The binder covered a largely helical surface of a type III secretion effector protein from Pseudomonadota, where exposed nonpolar side chains lie among charged ones. No binding was measured, and every structure and outcome described here is a computational prediction.

Target sequence: MTPQGLKAKAETPLTKYPHKNQDIRLAREIMKRPDLLKALDRDGRTGGLDAQISRQNIYDVIRSDNPLKYKDDEQLAKDMLKNFNQLKGSFWSKDIKVADLNARAQRPLTGNPHRDQLTHLAREVFNRSNLLQQMDNVASPDYDGRISKRGLKKLSH

Starting binder, a 65-residue minibinder: MSRRERIGVVLAIAYMLANGIDPRRIARMLERAGFTEEEMERLFTMAFDFLDDVEELEEEEEEEQ

Co-folded model of the target and the binder:
Amino acid sequence: MTPQGLKAKAETPLTKYPHKNQDIRLAREIMKRPDLLKALDRDGRTGGLDAQISRQNIYDVIRSDNPLKYKDDEQLAKDMLKNFNQLKGSFWSKDIKVADLNARAQRPLTGNPHRDQLTHLAREVFNRSNLLQQMDNVASPDYDGRISKRGLKKLSH
Amino acid sequence: MSRRERIGVVLAIAYMLANGIDPRRIARMLERAGFTEEEMERLFTMAFDFLDDVEELEEEEEEEQ
């Protein structure tokens, strides 16, 4: 959705059918709120991930105490990349094991900022089953329980 | 914020949801605008209810007589 498309909808004359007018009124209300209009313009580039959040999932997101709860899937993939070696755990491993990520997600918070950041990241990825499935599958369609650096790079665009 | 402005925000949320914008991004915009978590829950509830109402009206129109 672009500002030009929104403006065109807002300029459309109201019809005699109230329910068909709702899109027109919505566009007119968005045009009155420059912060929303600016956000919609920015999000047009990043709306390509097919992560689905149902009605009940957004309530869980809002109620979550995870500080990463409002990051989108692309941002979480970038955070995984930034911390790839720490999440991998073993010098000998090439990939992050999903089982190790799950174990990290279940650790209690320690009060150590760096360790707790990784715990929050693992927990949030496991709260997003579609994202976790994509991370496991992007570099290998076999769902082998491993998350590769290449796969995370593809998800972080 | 007036009642009219609140209704306008609900309609904006509904339109963004209908266009496939990630609800987390919508929630972030609401947080930046100063809405509390409780207010965001109400706004999302009203937006989803609005989308359901719009869908019902469209189904009635398609059942033309």
């Amino acid at each position: 959705m672009t500002p030009q498309g929104l403006k065109a909808k807002a300029e459309t004359p109201l019809t005699k059918y109230p329910h068909k007018n709702q899109d027109i009124r919505l566009a007119r209300e968005i045009m009155k709120r420059p912060d929303l209009l600016k956000a919609l313009d920015r999000d047009g580039r990043t709306g390509g991930l097919d992560a689905q959040i149902s009605r009940q999932n957004i309530y869980d997101v809002i109620r979550s105490d995870n500080p990463l709860k409002y990051k989108d899937d692309e941002q979480l993939a970038k955070d995984m990349l930034k911390n790839f070696n720490q999440l991998k755990g073993s010098f000998w491993s090439k990939d992050i094991k999903v089982a190790d990520l799950n174990a990290r997600a279940q650790r209690p918070l320690t009060g150590n900022p760096h360790r707790d950041q990784l715990t929050h990241l693992a927990r949030e990825v496991f709260n997003r089953s579609n994202l976790l499935q994509q991370m496991d599958n992007v570099a290998s369609p076999d769902y082998d329980g491993r998350i590769s650096k290449r796969g995370l790079k593809k998800l972080s665009h | 914020m007036s009642r009219r402005e609140r209704i306008g925000v609900v309609l904006a949320i509904a339109y963004m949801l209908a266009n496939g914008i990630d609800p987390r991004r919508i929630a972030r915009m609401l947080e930046r605008a100063g809405f509390t978590e409780e207010e965001m829950e109400r706004l999302f509830t009203m937006a989803f209810d609005f989308l359901d109402d719009v869908e019902e009206l469209e189904e009635e129109e398609e059942e033309e007589q």

At the start, the binder's first helix and the following loop lay against target L26, I30 and L40. Its second helix met target I53, I58, V61 and Y70, and its third ran along target R55, I58, Y59, I62 and R63.

The first variant carried E37->H in the third helix, and predicted affinity increased greatly. The glutamate had rested on target I62 and formed a salt bridge with target K69; histidine kept only the I62 contact. The binder also shifted, gaining a hydrogen bond from its E31 to target Y70 and contact between its E41 and target Y59, while losing salt bridges to target D72 and R55. A mostly neutral ring may suit the nonpolar I62 better than a carboxylate does, although the new pose could matter as much. H37 was carried forward.

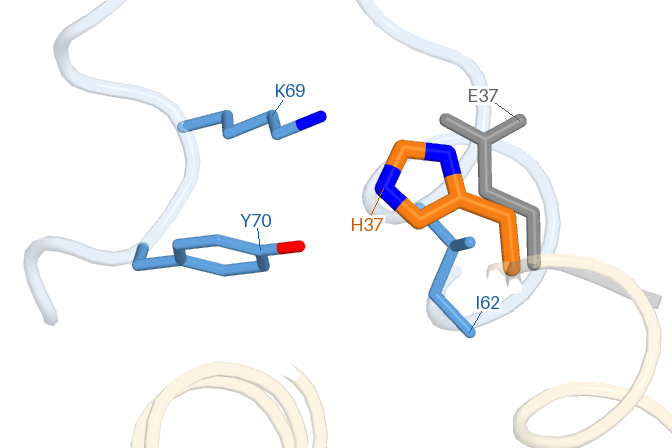
E37->H near target I62, K69 and Y70, with the old binder laid onto the new pose, the old side chain gray, the new one orange and target residues blue. Throughout, dashed lines are the polar contacts of just the one model drawn; the discussion ignores those that don't recur across predictions.

Combining M29->Y, A33->L and E41->D weakened the modelled interaction relative to the best design so far. In the second helix, binder M29 had touched target L36, and binder A33 had touched target R25 and L26; neither larger replacement found a steady partner. The shorter D41 kept target Y59 and the salt bridge to R63 but no longer reached I62. Lost packing may have outweighed the salt bridges regained in the shifted pose, but no single mutation could be blamed.

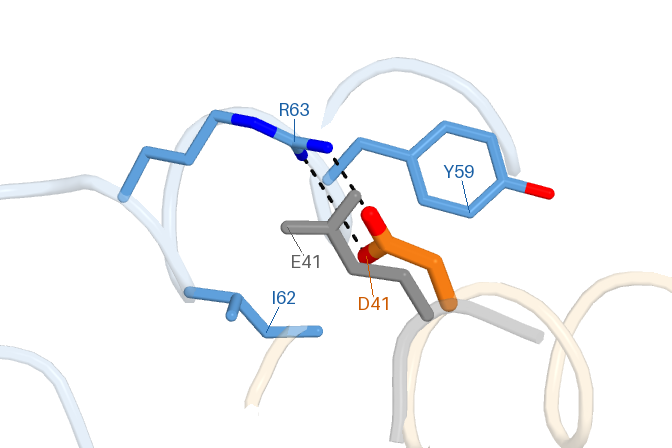
E41->D with target Y59, I62 and R63, the old binder overlaid on the new pose.

With E41->I alone, predicted affinity was essentially unchanged. Isoleucine gave up the salt bridge to target R63 and instead packed against that residue, as well as Y59 and I62. Nonpolar contact apparently compensated for the charge pair, and the design retained E41 at this stage.

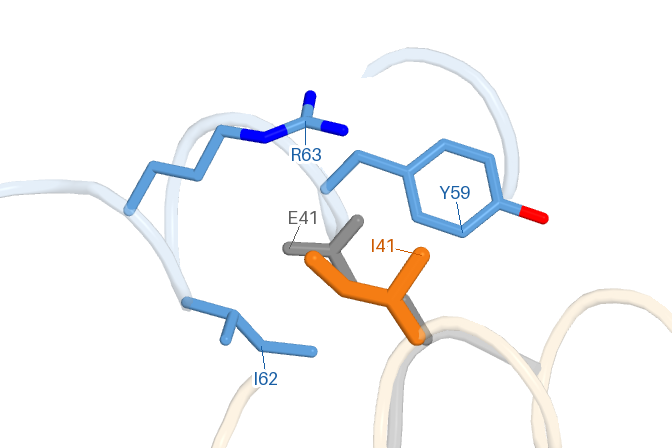
E41->I beside target Y59, I62 and R63.

The triple mutation R24->M, T45->L and E58->Y made the modelled interaction far weaker. Binder R24 had lain against target V61, Y70 and R128 and paired with D73, binder T45 had hydrogen-bonded to target Y59, and binder E58 had touched target R45. The variant could not be placed reliably, so its contacts were unknown. Removing an arginine that supplied both packing and charge pairing was a plausible cause, though it was not tested alone.

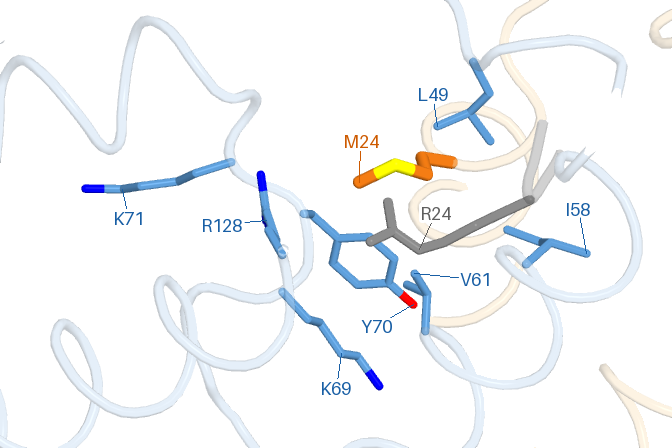
R24->M and its surroundings, including target V61, K69, Y70 and R128.

E55->V, further along the third helix, left predicted affinity about where it was. Both glutamate and valine only grazed target L49, so the added hydrophobicity probably had little surface to bury.

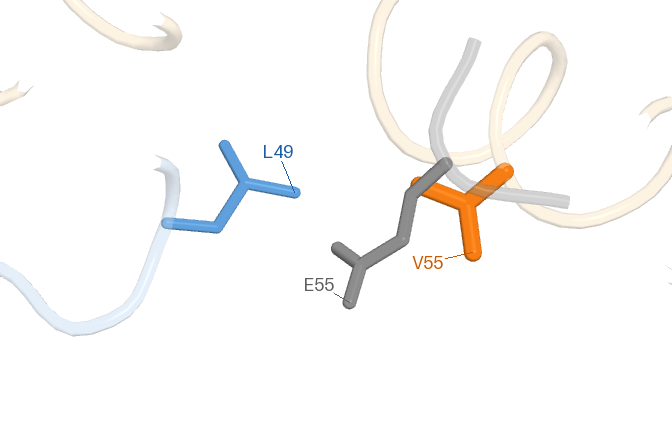
E55->V next to target L49.

Reversing a charge in the first helix with E5->K had no clear effect on the modelled interaction. The glutamate had paired with target K9 but also sat against the like-charged target D23, whereas lysine made no lasting contact. An attraction and a repulsion were removed together and may have cancelled.

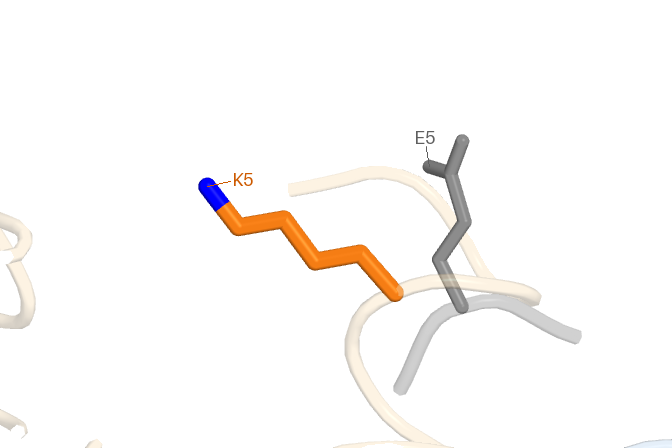
E5->K with the old binder superposed on the new pose and no target residue near enough to draw.

Predicted affinity also held steady after L17->M. This first-helix leucine had scarcely reached target L49, and methionine had no consistent partner, suggesting that the position contributed little to the interface.

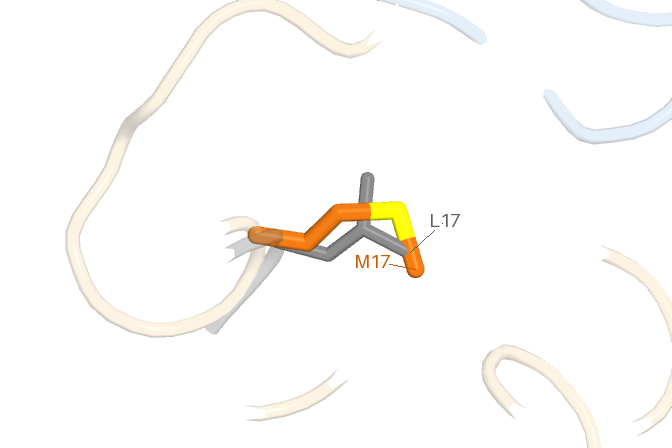
L17->M, with the old binder laid onto the new pose and no target residue in drawing range.

E58->G left the modelled interaction about as strong as before. Removing the side chain ended its contact with target R45, and the pose moved. Glycine tends to destabilize helices, but no penalty was evident this close to the binder's C-terminus.

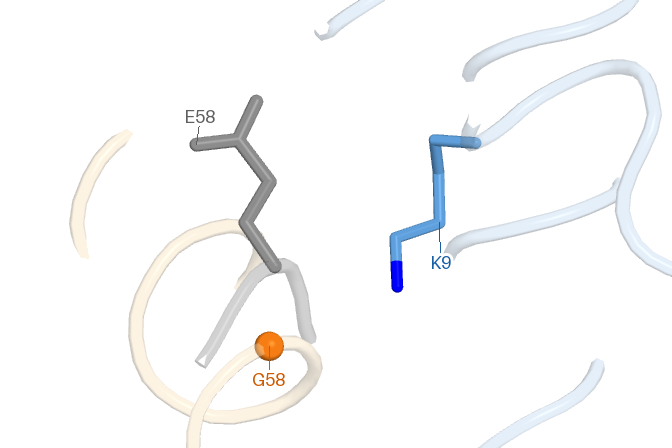
E58->G and target K9, with the old binder overlaid on the new pose.

In the loop between the second and third helices, F35->Q made little difference to predicted affinity. The phenylalanine had leaned on target Q22, while glutamine made no stable contact. The binder shifted and its P23 met target I53, which may have offset the loss.

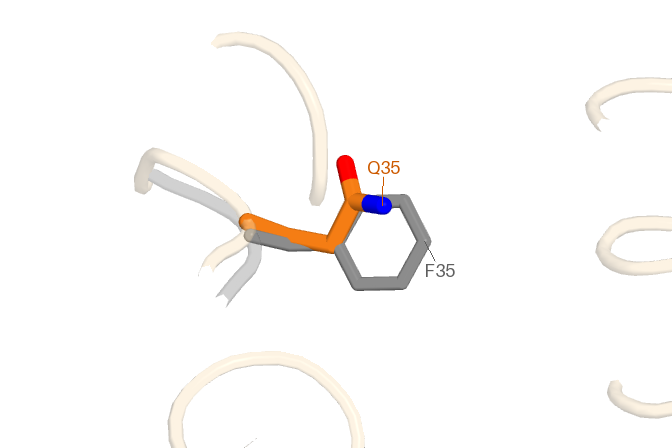
F35->Q after superposing the old binder on the new pose, with no target residue close enough to show.

F44->I, in the third helix, decreased predicted affinity. The aromatic ring had spanned target I58 and I62, but isoleucine reached only I58, and binder F48, a helical turn away, lost its own contact with I58. A smaller, branched side chain seemed unable to cover this nonpolar patch, and contacts gained elsewhere did not make up for it. F44 stayed.

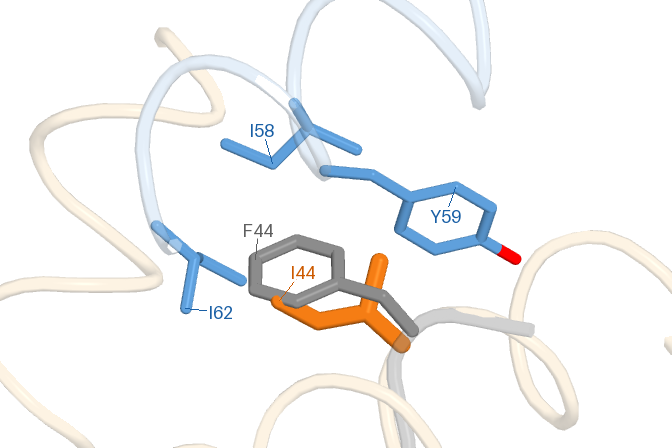
F44->I facing target I58, Y59 and I62.

The modelled interaction became weaker with E31->Q in the second helix. Glutamine still lay against target Y70 but lost the glutamate's hydrogen bond to it. The two side chains are nearly the same size, so the likely explanation was that a charged carboxylate accepts a tyrosine hydroxyl's hydrogen more strongly than an amide does. E31 was retained.

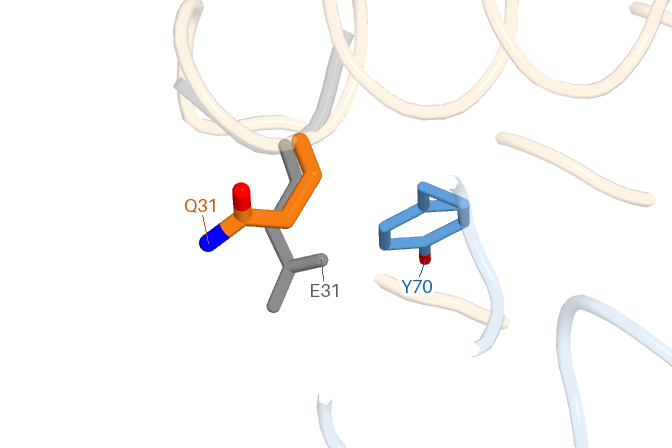
E31->Q beside target Y70.

Shortening a residue in the first loop with I21->V did not appreciably alter predicted affinity. Isoleucine had touched target L36 and valine no longer did, so this contact appeared dispensable.

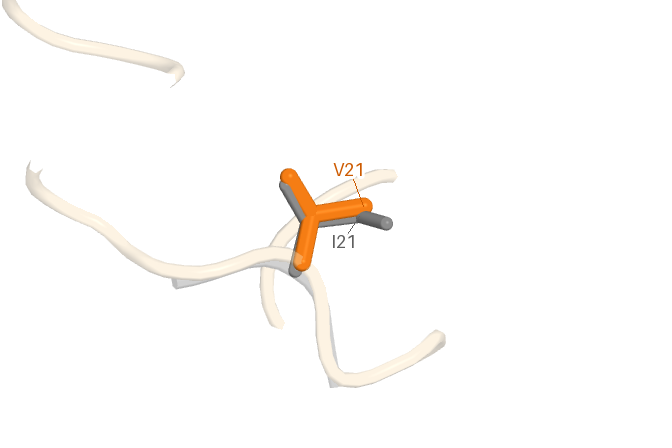
I21->V, the old binder placed on the new pose, with no target residue near enough to draw.

T45->Q gave a modelled interaction of similar strength. Threonine had hydrogen-bonded to target Y59, and the glutamine made a hydrogen bond to the same residue through its backbone. New contacts elsewhere, including a hydrogen bond from binder Y15 to the backbone of target L40, brought no net benefit.

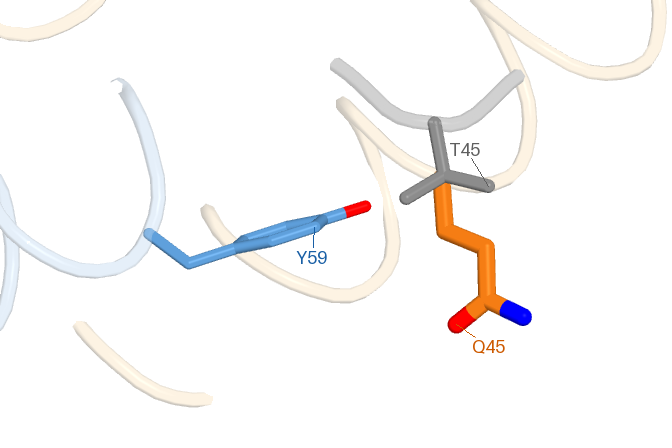
T45->Q next to target Y59.

Together, I21->Q, F35->H and E55->A left predicted affinity much the same. Binder Q21 lost target L36 and only brushed G44 and T46, while H35 and A55 gave up the contacts with target Q22 and L49. The shifted pose recovered salt bridges to target D72 and R55. All three positions had tolerated single mutations, consistent with minor roles.

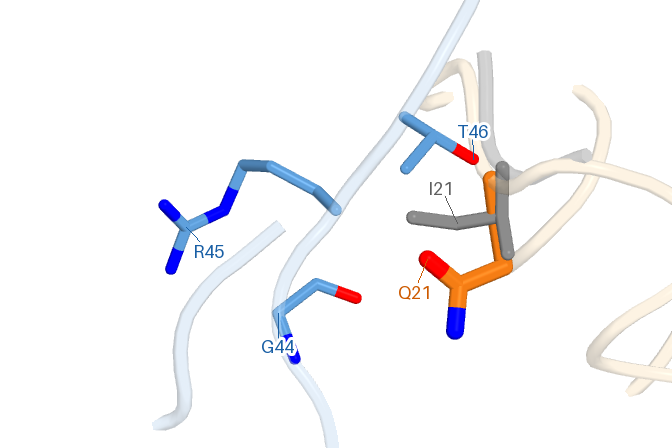
I21->Q near target G44, R45 and T46, with the old binder overlaid on the new pose.

R32->E, a charge reversal in the second helix, neither strengthened nor weakened the modelled interaction appreciably. The arginine had been close to the like-charged target R33. Glutamate formed a salt bridge with that residue but now lay near target E29, probably exchanging one repulsion for another.

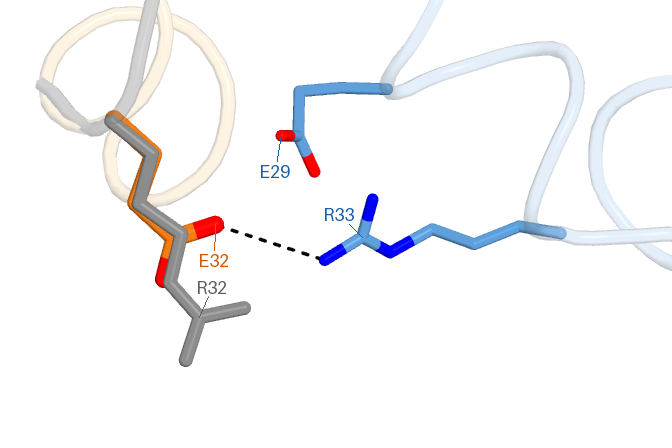
R32->E with target E29 and R33.

Predicted affinity increased when V9->T, M29->Q and E41->I were combined. Binder V9 had packed against target D23 and L26, whereas threonine used its hydroxyl to hydrogen-bond to target R33. Binder Q29 left target L36 for D35, K38 and A39, a more polar setting that may suit an amide. I41 again lay against target Y59, I62 and R63. The pose changed, bringing binder A12 against target E29 and I30. Since E41->I had been neutral alone, the gain probably involved the other mutations, whose shares could not be separated. All three were carried forward.

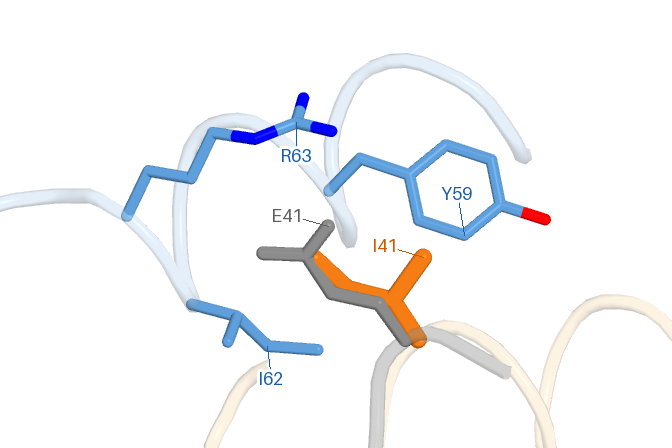
E41->I with target Y59, I62 and R63, the old binder superposed on the new pose.

On this new best design so far, T45->L produced no clear change in predicted affinity. Leucine lost the hydrogen bond to target Y59 and made only marginal contact with it. That bond therefore seemed unimportant here, which argued against T45->L alone explaining the large decline of the earlier variant containing R24->M.

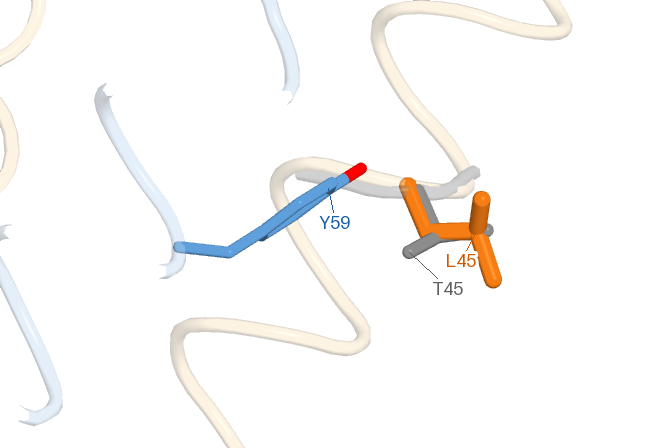
T45->L alongside target Y59.

A variant with T9->I, I21->V and Q29->M had a weaker modelled interaction. Binder I9 could not hydrogen-bond to target R33, V21 lost the contact with target L40, and M29 returned from target D35, K38 and A39 to L36. The pose shifted, and binder A12 and Y15 lost some of their first-helix packing. As I21->V had been tolerated earlier, the result pointed toward polar residues at position 9, 29 or both, and T9 and Q29 were kept.

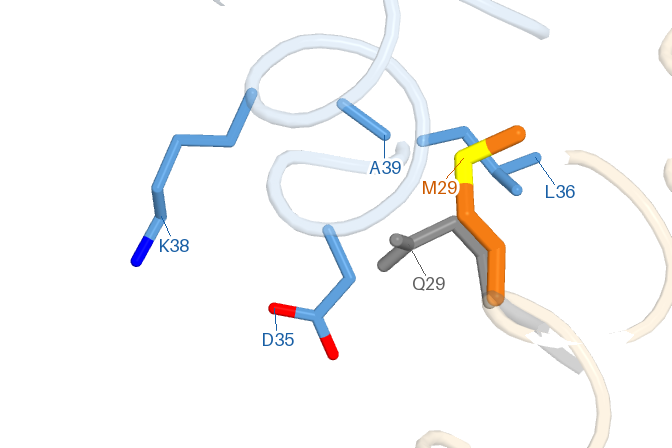
Q29->M among target D35, L36, K38 and A39.

E5->D increased predicted affinity. In the pose of the best design so far, binder E5 had made a hydrogen bond from its backbone to target R33. Aspartate kept it and added a salt bridge to the same arginine, perhaps because the shorter side chain held its carboxylate in a better position. Binder I21 also gained contact with target T46, and binder D49 regained its salt bridge to target R55. The earlier tolerance of lysine at position 5 came from a different pose, in which E5 had faced target K9 and D23. D5 was adopted.

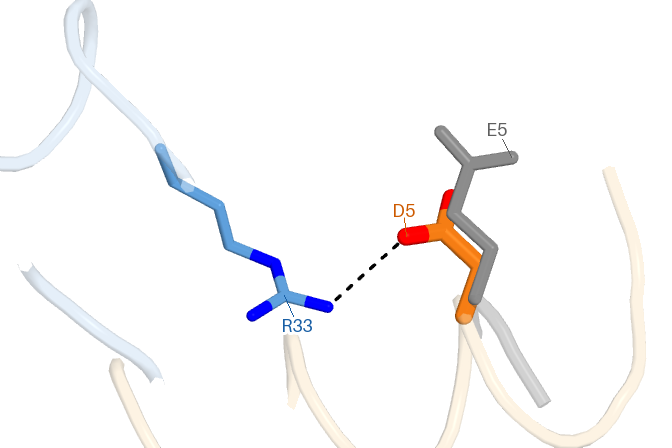
E5->D beside target R33.

This variant was the best design overall. It carried E5->D, V9->T, M29->Q, E37->H and E41->I, had a confidently predicted interface, and showed a modelled interaction far stronger than that of the starting binder.

Final binder: MSRRDRIGTVLAIAYMLANGIDPRRIARQLERAGFTHEEMIRLFTMAFDFLDDVEELEEEEEEEQ

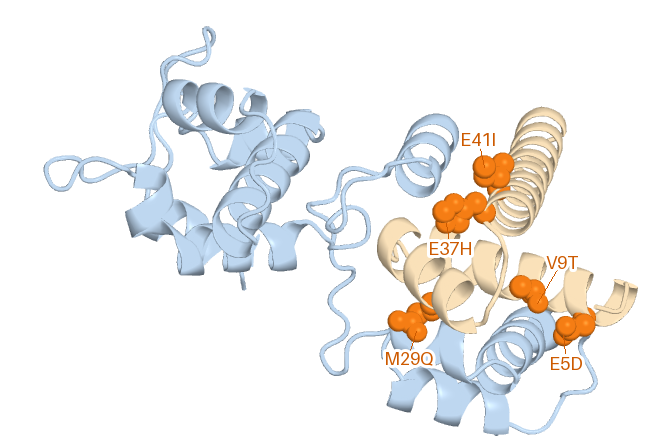
The final complex, with the target pale blue, the binder pale orange and the side chains that differ from the start as orange spheres.

Taken together, the predictions favored broad coverage of target I58 and I62, with a large aromatic residue at binder position 44 and histidine rather than glutamate at 37. Position 41 accepted either glutamate or isoleucine. Target Y70 was best served by a carboxylate at binder position 31. Arginine at 24, packed against target V61 and Y70 and paired with D73, appeared worth preserving, although the evidence was indirect. Around target R33, the models favored aspartate at binder position 5 and threonine at 9, the latter supported only in combination with glutamine at 29. Binder positions 17, 21, 32, 35, 45, 55 and 58 each tolerated at least one substitution. The changes to avoid, on these predictions, were shrinking F44, neutralizing E31, and making positions 9 and 29 nonpolar together. An added salt bridge was no guarantee of higher predicted affinity, particularly where a like charge lay beside the intended partner.